The target is a bacterial HTH arsR-type domain-containing protein.

Target sequence: MSEITLKTDPPAVAGSQDDVCGTMCVDEARVRAVAGRMPTETAITRVTDIFKILADPTRARIVFALSQAELCVCDLASLVGISISAVSHQLRLLRSLGLVKFRKAGRLAYYTLSDEHVEELLGDALVHVEHLHIEA

Starting binder sequence: SFNMNLDDDPEVMRTFLYAVRKFMEANPGVGRKDAGQIVFKRMLEMSDEELERLAAEAEAAAQ

A model of the two together, with the target as the first chain:
Amino acid sequence: MSEITLKTDPPAVAGSQDDVCGTMCVDEARVRAVAGRMPTETAITRVTDIFKILADPTRARIVFALSQAELCVCDLASLVGISISAVSHQLRLLRSLGLVKFRKAGRLAYYTLSDEHVEELLGDALVHVEHLHIEA
Amino acid sequence: SFNMNLDDDPEVMRTFLYAVRKFMEANPGVGRKDAGQIVFKRMLEMSDEELERLAAEAEAAAQ
């Protein structure tokens, strides 16, 4: 008679404070504390979208240039070394994400960063890169 | 009224690209970046009537 009983009582007495590394490595109190501080999924998505935008060297150069001065599309094209149409495409993308804004002066648009936090983020990243090189 | 916000108006972008293409055809050896700067400056200085005629030419060429 090979009746195999898979009845196992649930671990009703899992109230031990000891580390049970052989059975379970999760520190539930520590996990719960961190879970209470986790950003929303929406916040995480917005953060990753910012990094995706800055991951392009051309866009990073445009954002940096705008952190330094108010510039038109012609100025940016000259500074970055790409065509006016290519800069215009990047500005449309950045504006759609709320990262740049413009004002008109006659037929020209002059662009600035609309978010000082993006300027600070890029600035911090550049400082960090310089620290890596200094220690070499 | 005609403005040069290329990122905001597809018709203006089409007109600009058409004008750049015509300029480069008439001036072999001028690179696209330089042609773009020259044409952009010229369009800033054109009258609204001249720009409307250029836009009509660009639209006709695109069909």

All structures and binding effects described here are computed, and none has been measured.

## Round 1: G36E

Gly36, in the binder's second helix, only grazes target Ile84. Glutamate here is expected to enhance affinity, and G36E joins the incumbent. Glu36 hydrogen-bonds to the backbone of target Ile84 and Ser85 and to the Ser85 side chain. Its carboxylate probably suits the exposed backbone NH groups where this target helix begins.

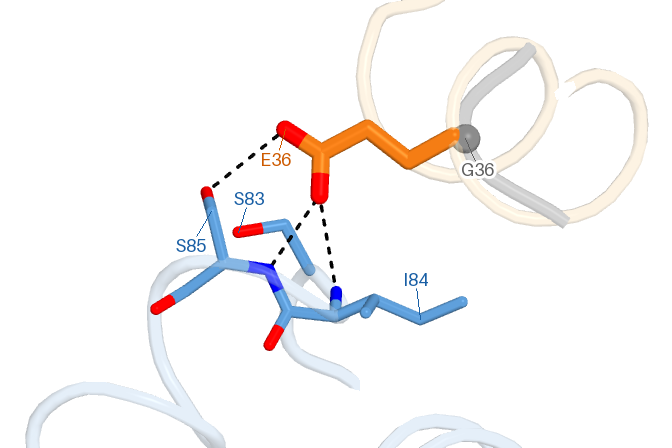
G36E beside target Ser83, Ile84 and Ser85, with the old side chain in gray, the new one in orange and target residues in blue. Dashes in these pictures mark polar contacts in a single prediction; the text follows the consensus of the predictions, so the two can differ.

## Round 2: L6W

L6W enlarges a binder loop residue that brushes target Ile84 and Ser88. The variant is predicted to bind more weakly and is set aside. Trp6 reaches target Val73, but other contacts shift: despite gains elsewhere, binder Asp7 and Met13 stop packing against target Ser88 and Ser85, respectively. The bulky indole may displace its neighbors.

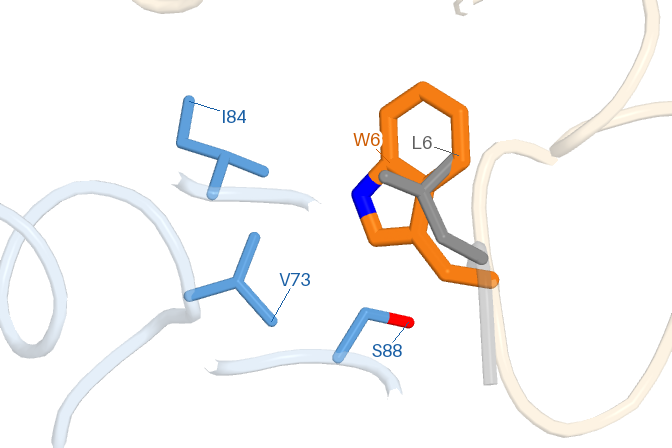
L6W with target Val73, Ile84 and Ser88.

## Round 3: F16W

Phe16, in the binder's first helix, rests against target Ile84. Tryptophan is predicted to diminish binding, so Phe16 stays. Trp16 touches both Ile84 and Ser85, while binder Asp7 and Met13 lose the same packing as in round 2, again suggesting crowding.

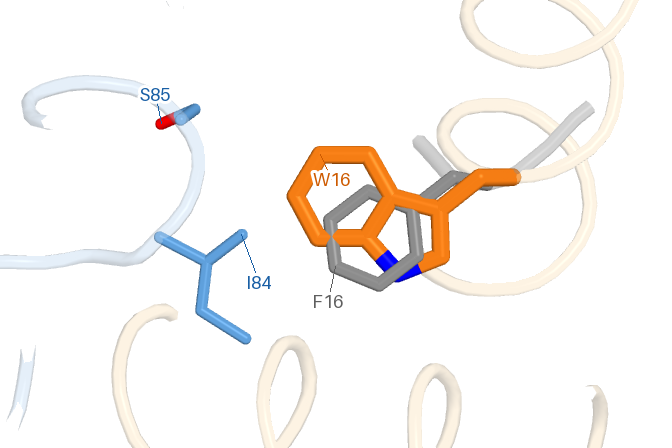
F16W with target Ile84 and Ser85.

## Round 4: D7Y, D8N, F16V, E45M

Binder loop residues Asp7 and Asp8 form salt bridges with target Arg95, and Asp7 also contacts target Ser88, Arg92 and Tyr111. Binder Phe16 meets target Ile84, and binder Glu45 skims target Arg107. Together, the mutations are expected to reduce affinity sharply, and the incumbent stands. No reliable pose emerges. Losing the charges facing Arg95 is a plausible cause, although no mutation can be singled out.

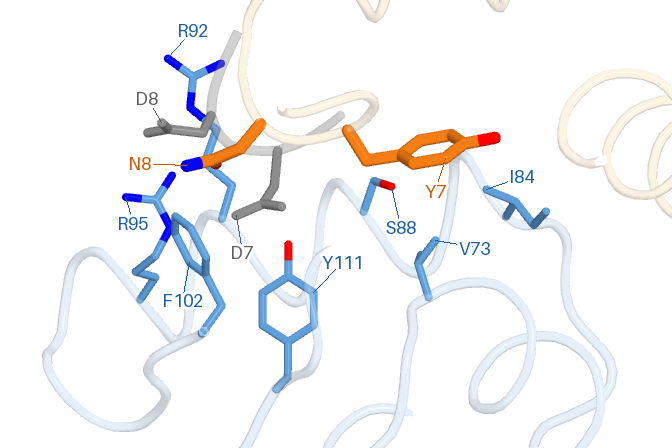
D7Y and D8N, overlaid on the earlier design's pose, near target Ser88, Arg92, Arg95 and Tyr111.

## Round 5: L6W, D8T, E36D, L44D

Binder Leu6 lies near target Ile84, Asp8 pairs with target Arg95, and Glu36 bonds to target Ile84 and Ser85. Leu44, in the binder's second helix, lies against target Arg107 and Leu108. The combination is far inferior by the score and is discarded. It cannot be placed with confidence. L6W is already unfavorable alone, and lost charge pairing, reach or packing may add to the cost.

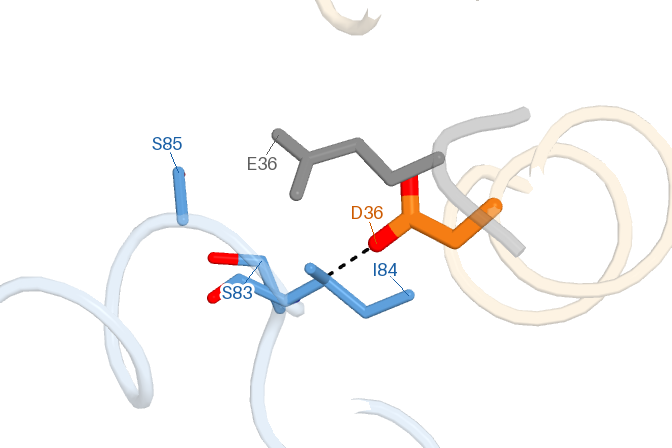
E36D with target Ser83, Ile84 and Ser85.

## Round 6: D7N

D7N neutralizes binder Asp7, a salt-bridge partner of target Arg95, while nearly preserving its shape. The mutation is predicted to be harmful and is not kept. Asn7 still touches target Arg92 and hydrogen-bonds to target Tyr111, but no longer engages Arg95. The negative charge itself therefore seems to matter.

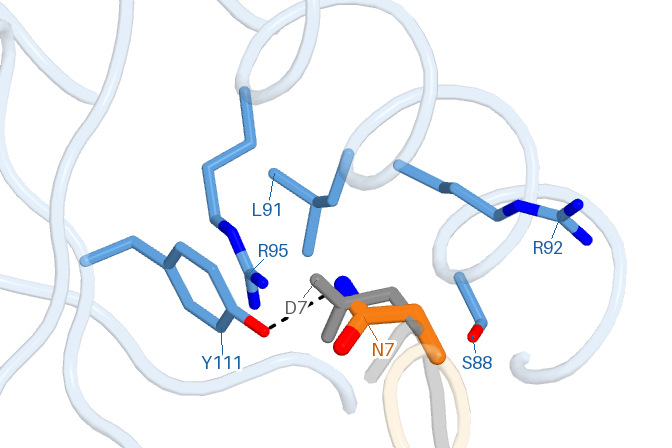
D7N among target Ser88, Leu91, Arg92, Arg95 and Tyr111.

## Round 7: N5K, E36V, Q37L, S47W

Binder loop residue Asn5 contacts target Phe102, Ala109 and Tyr111. Binder Glu36 and Gln37 bond to the target backbone, and binder Ser47 grazes target Arg107. With all four mutated, the design is predicted to bind much more weakly, leaving the incumbent in place. Its pose is uncertain, but valine and leucine cannot make side-chain hydrogen bonds, which may contribute.

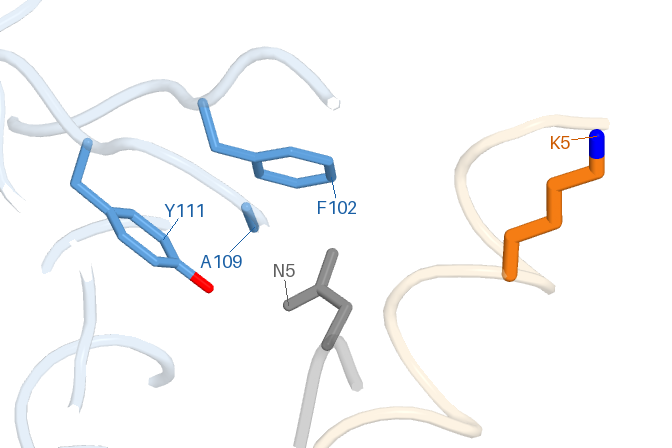
N5K, overlaid on the earlier design's pose, near target Phe102, Ala109 and Tyr111.

## Round 8: K33I

Lys33, in the binder's second helix, hydrogen-bonds to the backbone of target Gly81 and lies along target Ile82 and Ser83. Isoleucine is predicted to boost binding, and K33I is carried forward with G36E. Ile33 gives up the hydrogen bond but keeps the packing. A compact hydrophobic side chain may cover this target loop without the cost of restraining and partly burying a lysine.

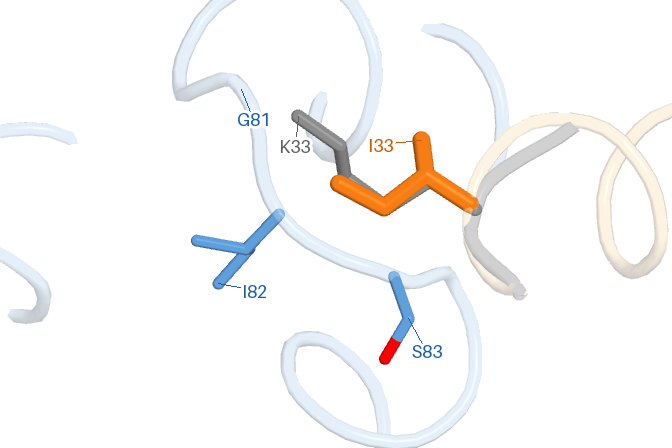
K33I beside target Gly81, Ile82 and Ser83.

## Round 9: E36P

Proline replaces binder Glu36, the hydrogen-bond partner of target Ile84 and Ser85. This is expected to reduce affinity greatly, so glutamate remains. No dependable pose is found. Proline cannot supply the carboxylate's bonds and may also distort the binder's helix.

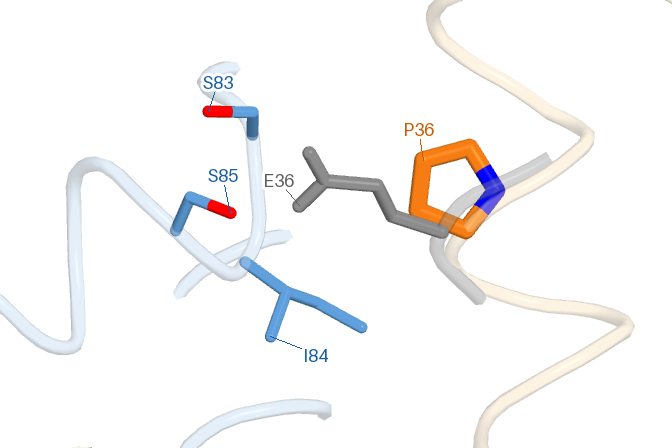
E36P with target Ser83, Ile84 and Ser85.

## Round 10: D48Y

Asp48, in the binder's third helix, forms a salt bridge with target Arg107. Tyrosine is predicted to be very harmful and is rejected. The variant has no well-defined placement. Loss of the charge pair, the ring's bulk, or both could be responsible.

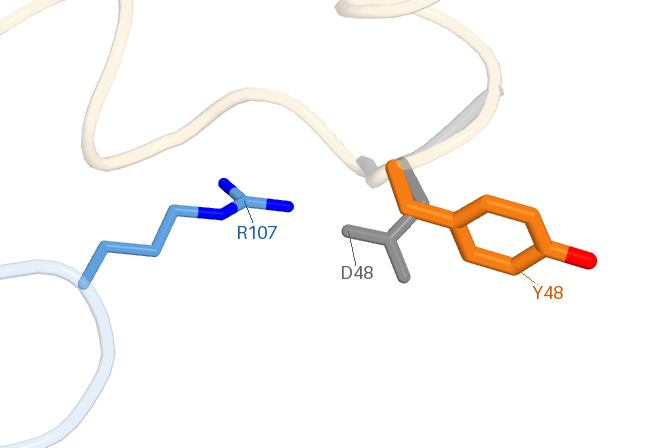
D48Y, overlaid on the earlier design's pose, near target Arg107.

## Round 11: M13L

Met13, in the binder's first helix, leans on target Ser85. Leucine is predicted to be harmless but offers no clear gain, so the incumbent holds. Leu13 makes no persistent target contact, which suggests that the methionine's contact is dispensable.

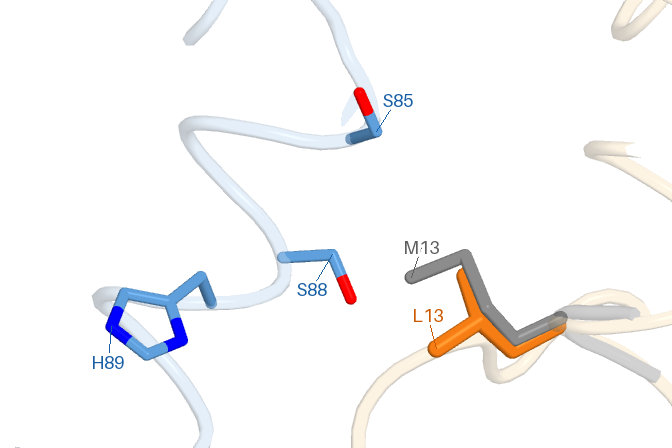
M13L with target Ser85, Ser88 and His89.

## Round 12: Q37F

Gln37, in the binder's second helix, touches target Cys74 and Ile84 and bonds to the Cys74 backbone. Q37F is about level by the score and is not adopted. Phe37 loses the hydrogen bond but extends the packing to target Ala77 and Ser78, apparently an even trade.

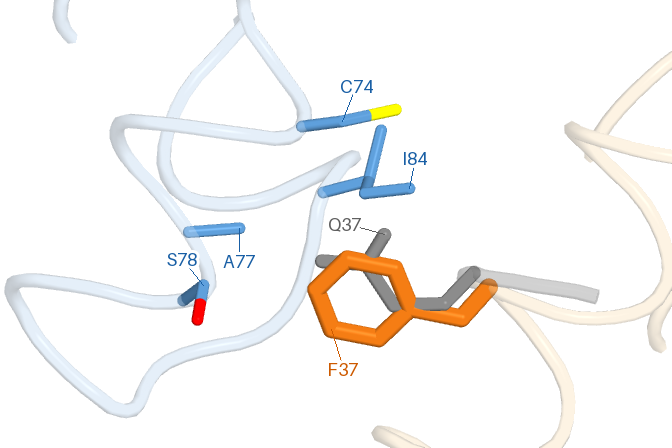
Q37F among target Cys74, Ala77, Ser78 and Ile84.

## Round 13: L6F

Binder Leu6, in glancing contact with target Ile84 and Ser88, becomes phenylalanine. Affinity is expected to stay about the same, and leucine is retained. Phe6 packs against both target residues, while nearby binder residues gain some contacts and lose others. The loop seems to accommodate this ring more readily than the larger tryptophan.

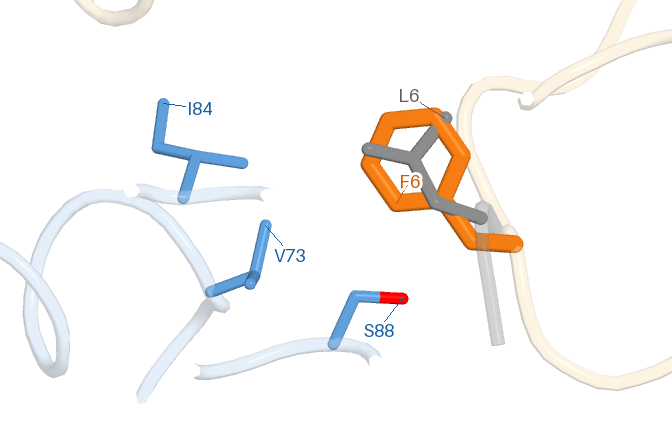
L6F with target Val73, Ile84 and Ser88.

## Round 14: N3G, D8L, Q37E, D48G

Binder Asn3 and Asp48 contact target Arg107, binder Asp8 pairs with target Arg95, and binder Gln37 bonds to target Cys74. Mutating them together is predicted to diminish binding severely, and none of the changes is kept. The bound arrangement is unresolved. Removing salt bridges to both arginines may be the cause, though individual effects cannot be separated.

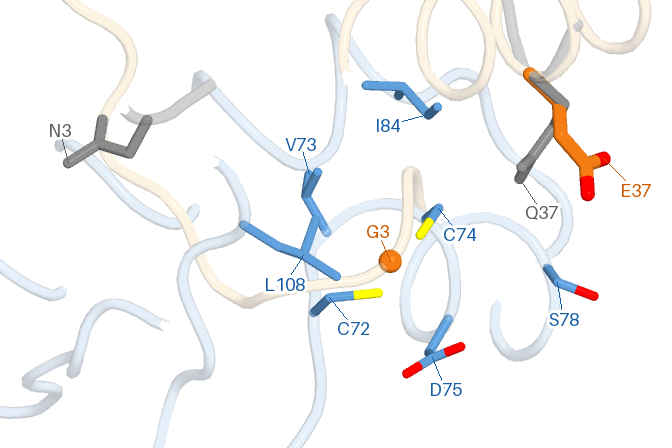
Q37E and N3G, overlaid on the earlier design's pose, with target residues including Cys74, Asp75, Ile84 and Leu108.

## Round 15: N3Q, K22R, S47E, D48E

Target Arg107 packs against binder Asn3, brushes binder Ser47 and pairs with binder Asp48. Lys22, in the binder's first helix, has no lasting target contact. The variant is predicted to bind more tightly, and all four mutations enter the incumbent.

Binder Gln3 now rests on target Lys104, and binder Met4 gains packing against Arg107. Of the other new residues, Glu48 preserves the salt bridge, Glu47 only skims Arg107, and Arg22 makes no steady contact. The rearranged packing or the extra negative charge near Arg107 may help, but the credit belongs to the set.

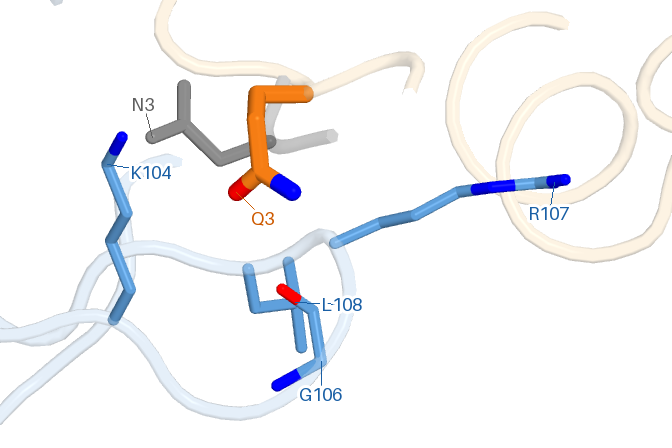
N3Q with target Lys104, Gly106, Arg107 and Leu108.

## Round 16: F2Y, Q3A, E36D, L44Y

Binder Phe2 grazes target Arg107, Gln3 meets target Lys104, Glu36 bonds to target Ile84 and Ser85, and Leu44 sits against target Arg107 and Leu108. The mutated design is markedly inferior by the score and is dropped. It yields no trustworthy pose. As in round 5, aspartate may be too short at position 36, but both rounds also replace Leu44, so the cause remains open.

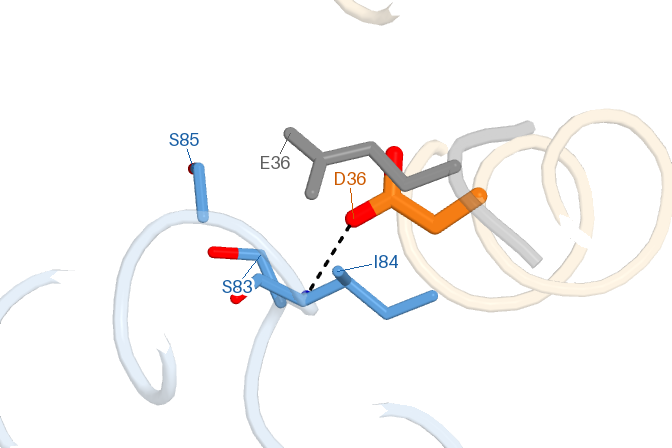
E36D beside target Ser83, Ile84 and Ser85.

## Round 17: M13T

Threonine replaces binder Met13, which touches target Ser85. The mutation is expected to reduce affinity, so methionine stays. Thr13 loses the contact, while binder Asp7 gains a backbone hydrogen bond to target Ser88. Since leucine loses the same contact without penalty, contacts do not explain the result. Polar, beta-branched threonine may simply suit the helix less well.

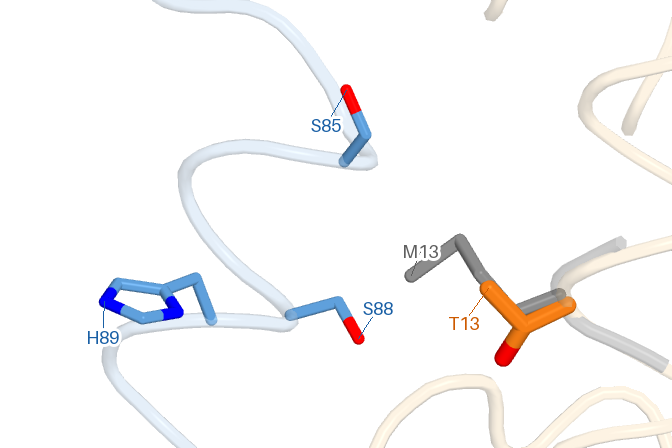
M13T with target Ser85, Ser88 and His89.

## Round 18: F2I

Phe2, in the binder's N-terminal loop, makes only marginal contact with target Arg107. Isoleucine is predicted to be neutral, and the incumbent is unchanged. Ile2 hydrogen-bonds to Arg107 through its own backbone, so the side chain probably matters little.

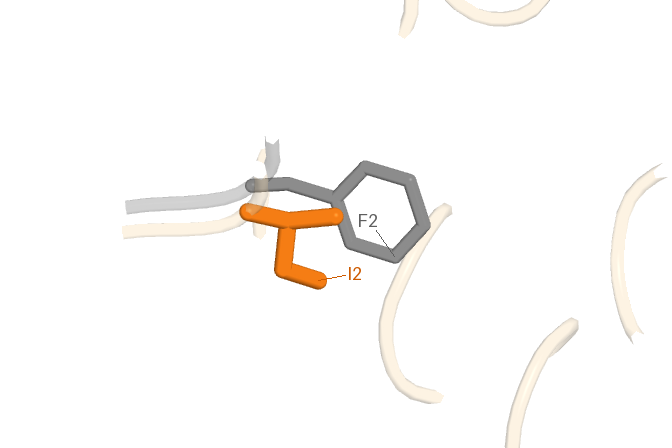
F2I, with no target residue near enough to be drawn.

## The resulting design

The best design carries N3Q, K22R, K33I, G36E, S47E and D48E. It is predicted to bind far more tightly than the starting binder, and its interface is modelled with confidence.

Final binder sequence: SFQMNLDDDPEVMRTFLYAVRRFMEANPGVGRIDAEQIVFKRMLEMEEEELERLAAEAEAAAQ

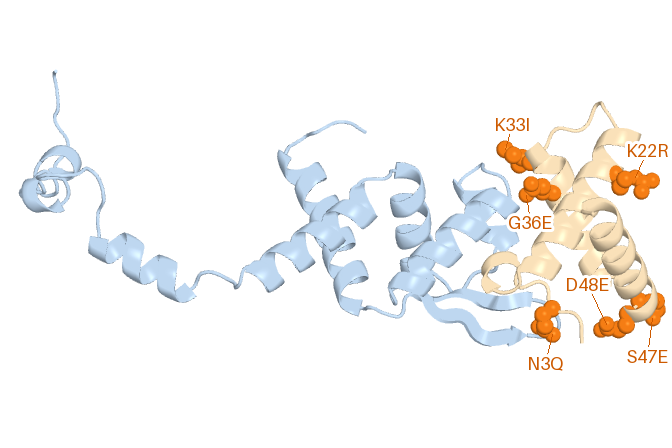
The whole final complex, with the target in pale blue, the binder in pale orange and side chains that differ from the start as orange spheres.

The predictions favor acidic side chains at several sites on this target. Binder Asp7 and Asp8 pair with target Arg95, and an aspartate or glutamate at binder position 48 pairs with target Arg107. A glutamate at binder position 36 meets the start of the target helix at Ile84 and Ser85. The backbones of binder Met4, Met43, Leu44 and Met46 also hold Arg107, so their geometry is probably worth preserving.

Around these polar anchors, the predictions favor hydrophobic packing: binder Ile33 on target Ile82 and Ser83, binder Phe16 on target Ile84, and binder Leu44 on target Arg107 and Leu108. Binder Phe40, never varied, covers target Val73, Cys74, Ile84 and Leu108. Binder position 37 accepts glutamine or phenylalanine, and position 13 accepts methionine or leucine.

In the binder, the predictions argue against tryptophan at 6 or 16, threonine at 13, proline at 36, tyrosine at 48 and neutralizing Asp7. Every tested variant that gives up an acid at 7, 8, 36 or 48 is predicted to bind more weakly, although several carry other mutations too.